# Substitutions in a nanobody against a YdhG-like protein

The surface this nanobody covers combines strands bearing aromatic and aliphatic side chains with loops rich in lysine and arginine. It belongs to the target, a YdhG-like domain-containing protein from Bacteroidota. All structures and outcomes here are computed rather than measured, so read each binding effect as a prediction.

Target: MSRQEIDNFYLNLSEPNRGCMLSLRSILSNCHPDITQEWKYRLPFFYLKGKMFCYLWMDKKTTHPYIGFTDGGQMEHPSLIQGDRKRMKILLIDPNNDIPLNLLKKVLNEALALRS

Starting nanobody: EVQLLESGGGLVQPGGSLRLSCAASGFTLGDYEMSWVRQAPGKGPEWVSGIHPDIDPTYYADSVQGRFTISRDNSKNTLYLQMNSLRAEDTAVYYCARPADDDTPTNPEEQRYDSRGQGTLVTVSS

Backbone model:
Amino acid sequence: MSRQEIDNFYLNLSEPNRGCMLSLRSILSNCHPDITQEWKYRLPFFYLKGKMFCYLWMDKKTTHPYIGFTDGGQMEHPSLIQGDRKRMKILLIDPNNDIPLNLLKKVLNEALALRS
Amino acid sequence: EVQLLESGGGLVQPGGSLRLSCAASGFTLGDYEMSWVRQAPGKGPEWVSGIHPDIDPTYYADSVQGRFTISRDNSKNTLYLQMNSLRAEDTAVYYCARPADDDTPTNPEEQRYDSRGQGTLVTVSS
Repeated sequence: MSRQEIDNFYLNLSEPNRGCMLSLRSILSNCHPDITQEWKYRLPFFYLKGKMFCYLWMDKKTTHPYIGFTDGGQMEHPSLIQGDRKRMKILLIDPNNDIPLNLLKKVLNEALALRS
Repeated sequence: EVQLLESGGGLVQPGGSLRLSCAASGFTLGDYEMSWVRQAPGKGPEWVSGIHPDIDPTYYADSVQGRFTISRDNSKNTLYLQMNSLRAEDTAVYYCARPADDDTPTNPEEQRYDSRGQGTLVTVSS
């Protein structure tokens, strides 16, 4: 039931966000074997060993996909945006371009290291 | 000393609206995740809605999605729940609550709370 709701979230997105978000879903799901996809409060969360690790959403102003990192306040990568957030930071992804895999892998490795 | 005080409950007809308020003291409300939880007579607590300072969307239980809106006014240190299109099954005591500052569980019924108010009664009846 929740897996179907997760699938419907992605499939109901319009392009260019849908393709980008599906690619991000795959990358995040596979970055660590203990990542689980969770449908919590009608949002697509990714949990690492039962604790919230990150989520996917769209920025209100740009409509661009972004990844929200729970441990963002402990992360230093210059592409992460805190804004008014107290603990989390986001990484914006332009859906009209290829996903910047080297950047994303560096950010993900930093986030995973905080959990080890 | 953390305190939460709910108000705004009352008797309303089906289809009506109410706005609940929760005045917070002893902490800065805007720095914390906050929830509304309700308890109908003879039933267990049911999570209703949440707001997190770092997560853009607000959250809702399926039973209230599209009818209820959570918000806060940080200048007044106050949390709100706007309840529209009320139904008899919304009858309950409504509490505002501060989730414990640990990782958010996947099941809202497993959420622990540091504090909650004494509640405000909402009765939806013709």

Numbering runs sequentially along each chain, not by an antibody scheme. Each trial makes substitutions in the incumbent, the best binder so far.

## Leucine 29 to valine, proline 105 to serine

Leu29 in CDR1 has no lasting target contact, while the backbone of Pro105 in CDR3 hydrogen-bonds to target Lys40. With these substitutions, predicted binding goes up sharply, and both are carried forward.

Val29 remains uninvolved and Ser105 keeps the bond. Binder His52 now meets target Tyr41, and binder Tyr59 and Tyr60 engage target Arg42. The loops may settle better, though neither substitution can be credited alone.

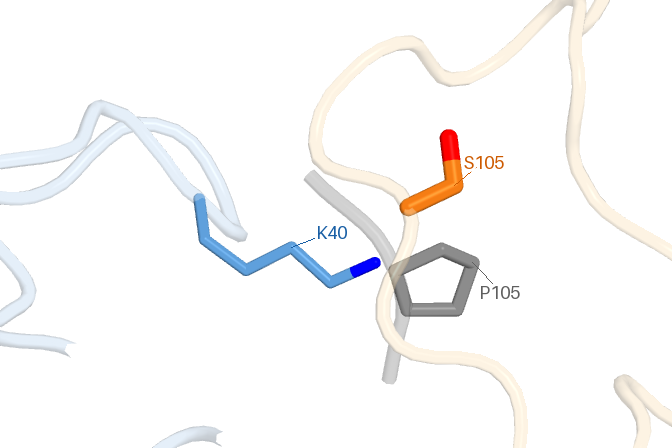
Proline 105 to serine beside target Lys40, with the old side chain gray, the new one orange and the target blue. Throughout, dashed lines are the polar contacts of just the one model drawn; the description keeps to bonds found in a majority of the models.

## Proline 53 to serine, tyrosine 59 to phenylalanine

In CDR2, Pro53 grazes target Arg85 and Lys86, and Tyr59 rests against target Tyr41 and Arg42. With both substitutions present, the binder's hold is expected to loosen greatly.

Ser53 only brushes Lys86, while Phe59 trades Arg42 for target Leu43. Losing proline's rigidity or tyrosine's hydroxyl may be responsible.

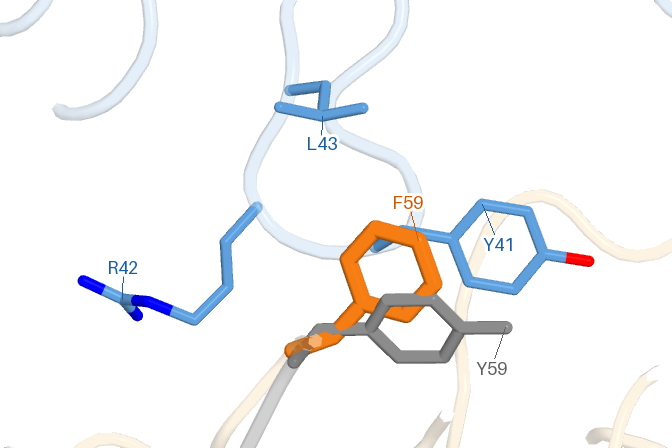
Tyrosine 59 to phenylalanine, with target Tyr41, Arg42 and Leu43.

## Proline 99 to leucine, serine 105 to proline

In CDR3, Pro99 has no stable partner, and Ser105 bonds through its backbone to target Lys40. Against the incumbent, this pair is predicted to make a much poorer binder.

Leu99 gains no contact, Pro105 skims target Tyr47 and Met52, and binder Thr106 leaves target Glu38 and Tyr47. Relocating a proline probably reshapes the loop.

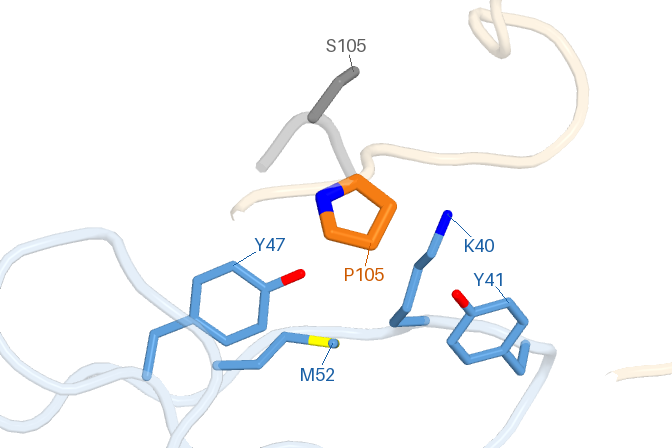
Serine 105 to proline, with target Lys40, Tyr41, Tyr47 and Met52.

## Aspartate 56 to phenylalanine, threonine 104 to leucine

Asp56 in CDR2, though near target Asp59, hydrogen-bonds to target Tyr66 and forms a salt bridge with target Arg85. Thr104 in CDR3 grazes target Tyr47, Gly50 and Lys51. For this variant, modelled affinity falls steeply.

Phe56 lies against target Lys60, and Leu104 against target Tyr41, Phe45 and Met52, while binder Glu33, His52 and Ile55 lose their packing against Tyr41. The added hydrophobic contact apparently cannot repay what is lost.

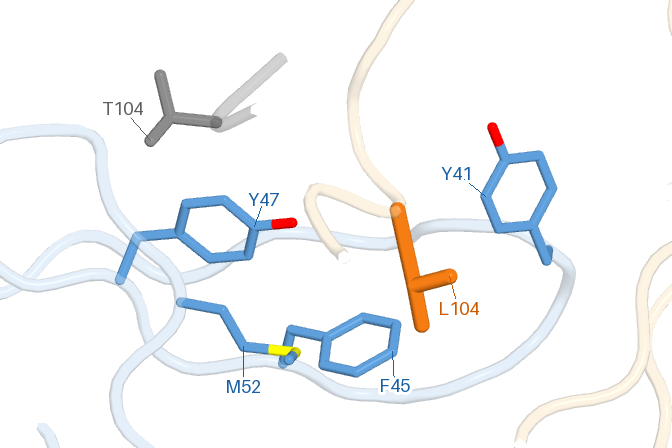
Threonine 104 to leucine near target Tyr41, Phe45, Tyr47 and Met52, with the old binder laid onto the new pose.

## Glycine 30 to tyrosine, aspartate 54 to valine

Gly30 in CDR1 brushes target Lys86. Asp54 in CDR2 nestles into the target's Arg85–Met88 loop, hydrogen-bonding to the backbone of Lys86, Arg87 and Met88, while its own backbone bonds to target Tyr55. Introducing the pair is predicted to lower binding severely.

The variant cannot be placed reliably, so its contacts are unknown. Valine's side chain cannot accept hydrogen bonds, which is a plausible cause.

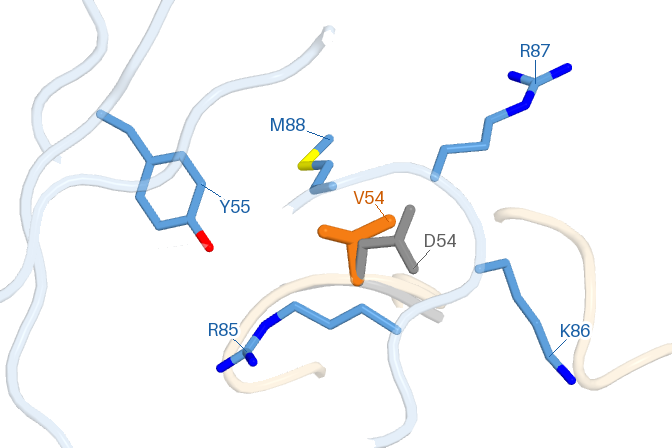
Aspartate 54 to valine near target Tyr55 and Arg85–Met88, with the variant laid onto the earlier pose.

## Aspartate 54 to histidine, proline 57 to phenylalanine

Asp54 holds that target loop, and nearby Pro57 sits against target Leu43 and Trp57. The prediction is a binder far looser than the incumbent.

No dependable binding geometry emerges. Either larger ring might crowd CDR2 out of position.

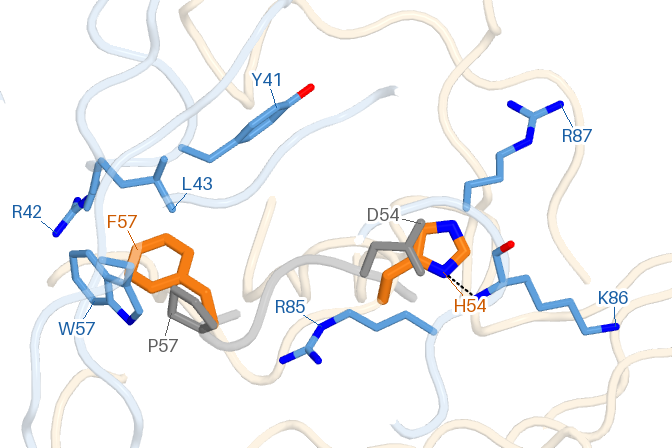
Aspartate 54 to histidine and proline 57 to phenylalanine, with target Leu43, Trp57 and Arg85–Arg87.

## Aspartate 54 to tyrosine, serine 105 to tryptophan

Asp54 bonds to the target's loop backbone, and Ser105 to target Lys40. Computed binding goes down sharply.

The binder's placement is uncertain, but large aromatics may not fit where these small polar residues sit.

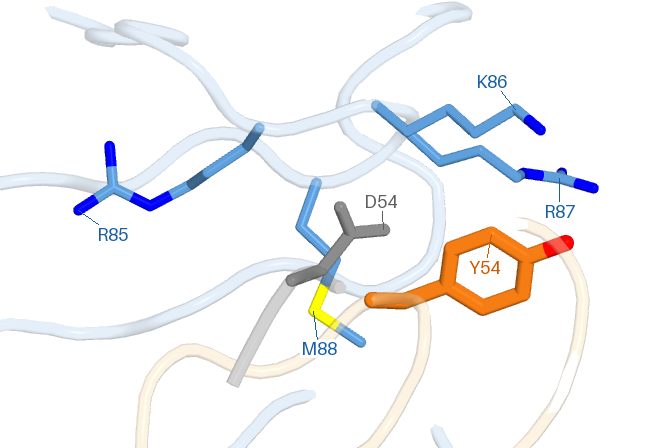
Aspartate 54 to tyrosine, with target Arg85–Met88.

## Aspartate 31 to tyrosine, threonine 104 to valine

Asp31 in CDR1 forms a salt bridge with target Lys86, and Thr104 skims target Tyr47, Gly50 and Lys51. With both substitutions present, the predicted hold stays about the same, and the incumbent remains.

Tyr31 leans on Lys86, while Val104 contacts Lys51 and bonds through its backbone to Tyr47. Either the salt bridge matters little or the new contacts offset its loss.

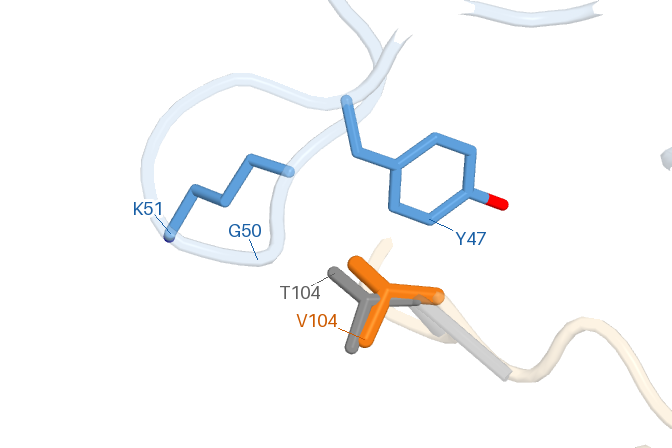
Threonine 104 to valine, with target Tyr47, Gly50 and Lys51.

## Aspartate 54 to methionine, proline 57 to valine

Asp54 engages target Arg85–Met88, and Pro57 target Leu43 and Trp57. Against the incumbent, the pair is predicted to leave a far poorer binder.

The modelled complex is too uncertain to interpret. Methionine lacks aspartate's carboxylate and valine lacks proline's backbone constraint, and either could matter.

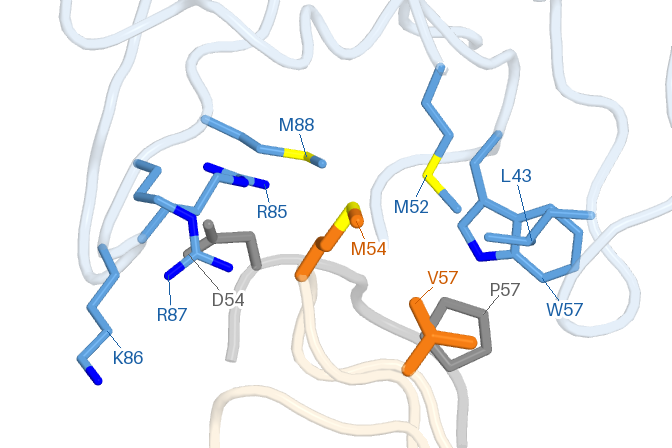
Aspartate 54 to methionine and proline 57 to valine, with target Leu43, Trp57 and Arg85–Met88.

## Glutamate 33 to aspartate, serine 105 to aspartate

Glu33 in CDR1 lies against target Tyr41 and hydrogen-bonds to it, while Ser105 bonds to target Lys40. This variant's predicted affinity falls far below the incumbent's.

Both bonds survive and Asp105 reaches target Lys51 and Met52, but Asp33 loses the packing, and binder Thr106 leaves target Glu38 and Tyr47. Those losses may outweigh the gains.

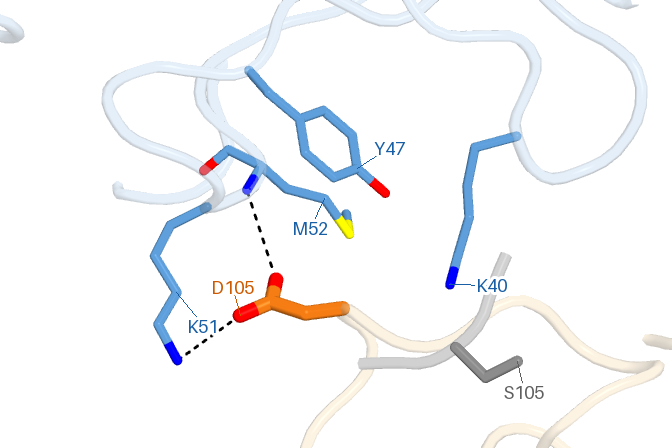
Serine 105 to aspartate near target Lys40, Tyr47, Lys51 and Met52, with the old binder laid onto the new pose.

## Aspartate 54 to glutamate, tyrosine 59 to glycine

Asp54 sits in the target's Arg85–Met88 loop, and Tyr59 covers target Tyr41 and Arg42. Introducing these substitutions is expected to lower binding greatly.

Glu54 keeps the loop hydrogen bonds and adds a salt bridge to target Arg87. However, Gly59 hardly reaches Tyr41, and binder Asp56 and Tyr60 lose their links to Arg85 and Arg42, respectively. The longer acid, the missing ring or both could be responsible.

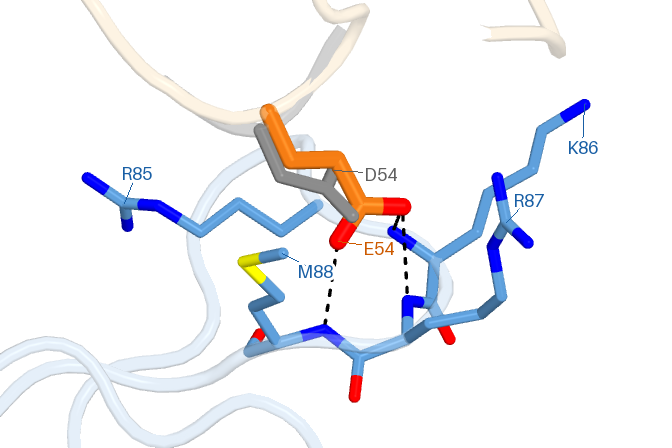
Aspartate 54 to glutamate, with target Arg85–Met88.

## Aspartate 54 to serine, aspartate 56 to isoleucine

Asp54 bonds to the target's loop backbone, and Asp56 to target Tyr66 and Arg85. The computed outcome is a much looser binder.

No trustworthy pose is found. Removing both negative charges probably suits this basic loop poorly.

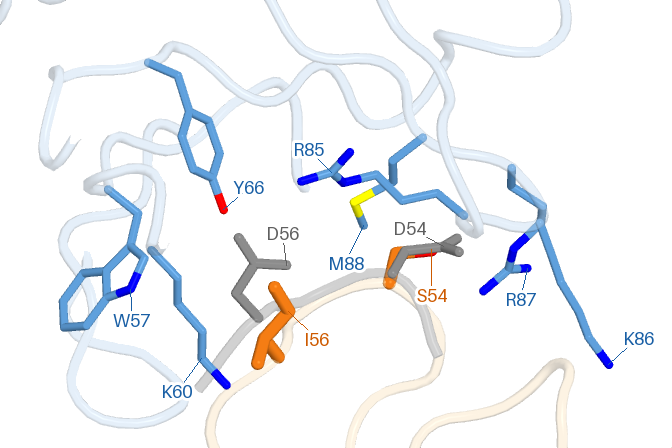
Aspartate 54 to serine and aspartate 56 to isoleucine, with target Tyr66 and Arg85–Met88.

## Histidine 52 to alanine, proline 53 to aspartate

In CDR2, His52 rests on target Tyr41, and Pro53 grazes target Arg85 and Lys86. Predicted binding goes down by a wide margin.

Ala52 still meets Tyr41 and Asp53 pairs with target Arg87, but binder Glu33 loses its hydrogen bond to Tyr41. The original residues may support the interface's shape in a way that an extra salt bridge cannot replace.

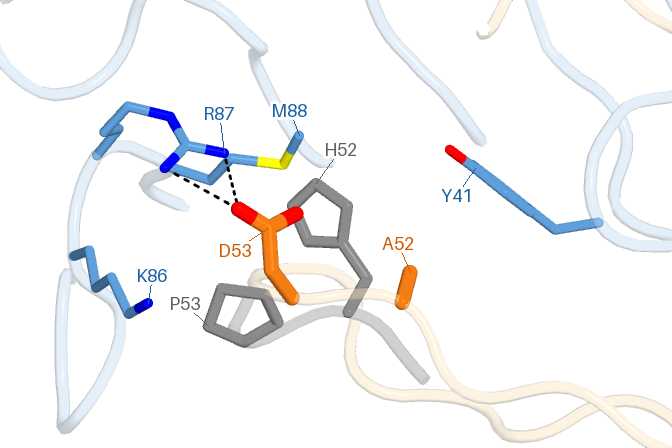
Histidine 52 to alanine and proline 53 to aspartate, with target Tyr41 and Lys86–Met88.

## Proline 53 to valine, isoleucine 55 to valine

Pro53 borders target Arg85 and Lys86, while Ile55 lies among target Tyr41, Phe45, Tyr55 and Met88. With both valines present, the modelled hold loosens greatly.

Val53 contacts Lys86, and Val55 loses only Phe45. These small changes do not explain so large a drop.

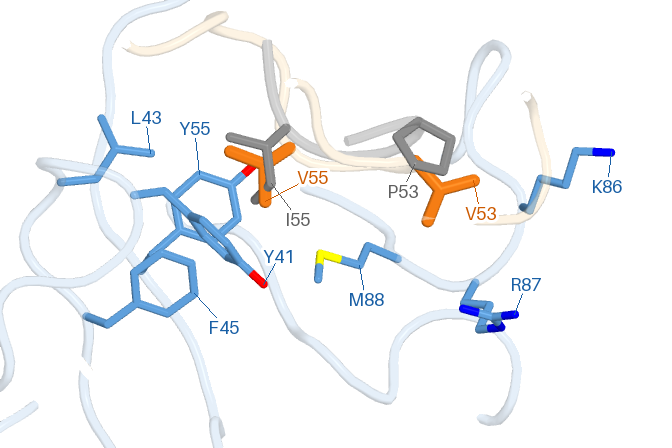
Proline 53 to valine and isoleucine 55 to valine, with target Tyr41, Phe45, Tyr55, Lys86 and Met88.

## Asparagine 107 to serine, proline 108 to aspartate

Neither Asn107 nor Pro108, both in CDR3, touches the target consistently. Against the incumbent, the pair is predicted to make a far better binder, and both substitutions are carried forward.

The Ser107 backbone bonds to target Lys40. Asp108 forms a salt bridge with that lysine and hydrogen-bonds to the backbone of target Tyr41 and Arg42. Binder Glu109 now pairs with Arg42, and binder Asp103 bonds backbone to backbone with target Met52. The gain probably comes from seating an acidic stretch against a basic patch.

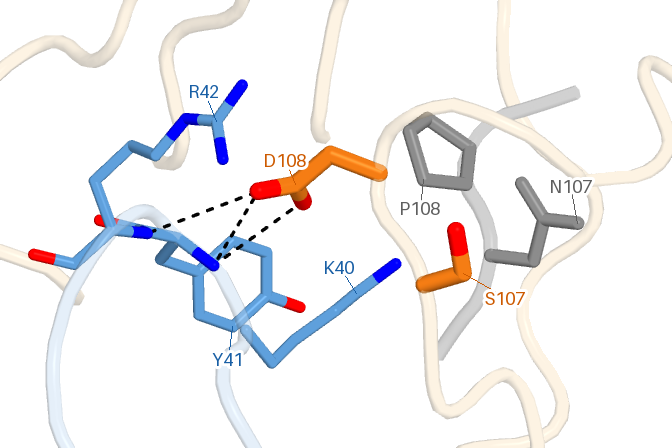
Asparagine 107 to serine and proline 108 to aspartate, with target Lys40, Tyr41 and Arg42.

## Glycine 30 to arginine, threonine 104 to alanine

Gly30 brushes target Lys86, and Thr104 skims target Tyr47 and Gly50. Predicted affinity stays roughly level, so neither substitution is kept.

Arg30 bonds to the backbone of target Asp84, and Ala104 retains the same faint contacts. Both positions seem peripheral.

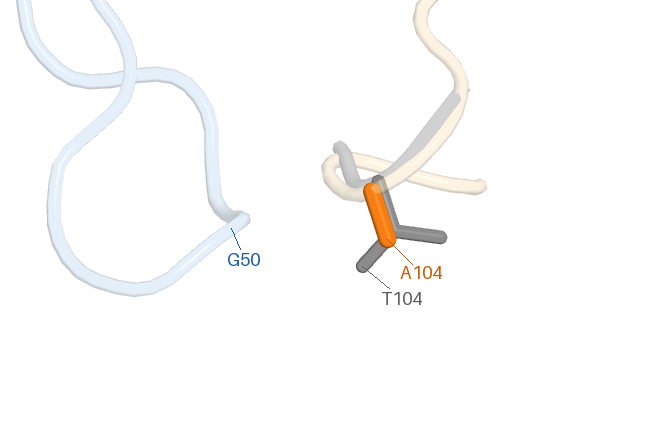
Threonine 104 to alanine, with target Gly50.

## Aspartate 108 to phenylalanine, glutamate 109 to tryptophan

Asp108 engages target Lys40, Tyr41 and Arg42, and Glu109 pairs with Arg42. Introducing the aromatics is predicted to lower binding steeply.

Phe108 leans on Tyr41, Trp109 finds no lasting partner, and both salt bridges disappear. This patch appears to prefer acidic partners to hydrophobic bulk.

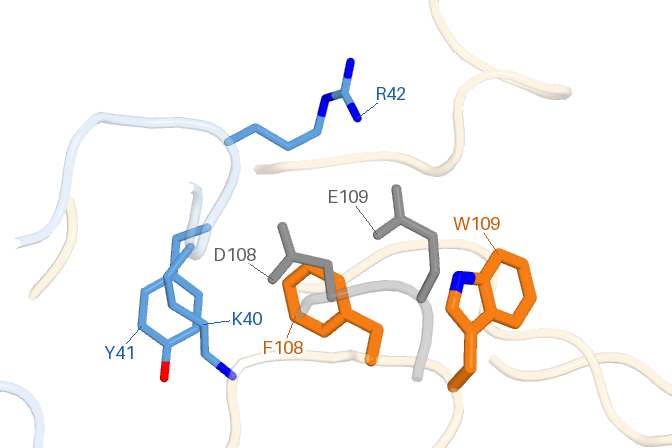
Aspartate 108 to phenylalanine and glutamate 109 to tryptophan, with target Lys40, Tyr41 and Arg42.

## What this target wants from a binder

The best design combines leucine 29 to valine, proline 105 to serine, asparagine 107 to serine and proline 108 to aspartate. It is predicted to bind far better than the start, with a confidently modelled interface.

Final nanobody: EVQLLESGGGLVQPGGSLRLSCAASGFTVGDYEMSWVRQAPGKGPEWVSGIHPDIDPTYYADSVQGRFTISRDNSKNTLYLQMNSLRAEDTAVYYCARPADDDTSTSDEEQRYDSRGQGTLVTVSS

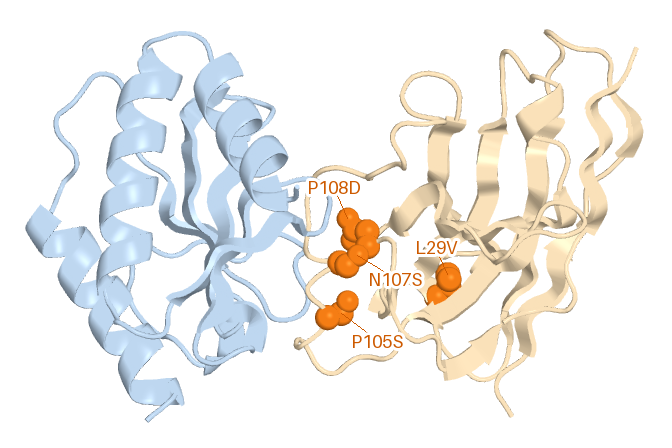
The final complex, with the target pale blue, the binder pale orange and the side chains that differ from the start as orange spheres.

Because substitutions come in pairs, single-position preferences are inferences. The predictions favor acids facing both basic patches: binder Asp54 and Asp56 at target Arg85–Met88, and binder Asp108 and Glu109 at target Lys40–Arg42. Asp54 and Asp108 also hydrogen-bond to the target's backbone, so fit probably matters alongside charge.

Around target Tyr41, Leu43 and Trp57, the predictions favor keeping the binder's polar Glu33, aromatic His52 and Tyr59, and hydrophobic Ile55 and Pro57. They also favor a rigid Pro53 in CDR2 and small serines at binder positions 105 and 107, while positions 30, 31 and 104 tolerate some change. They disfavor replacing Asp54, exchanging the central acids for hydrophobic bulk, and adding a salt bridge at the expense of existing contacts.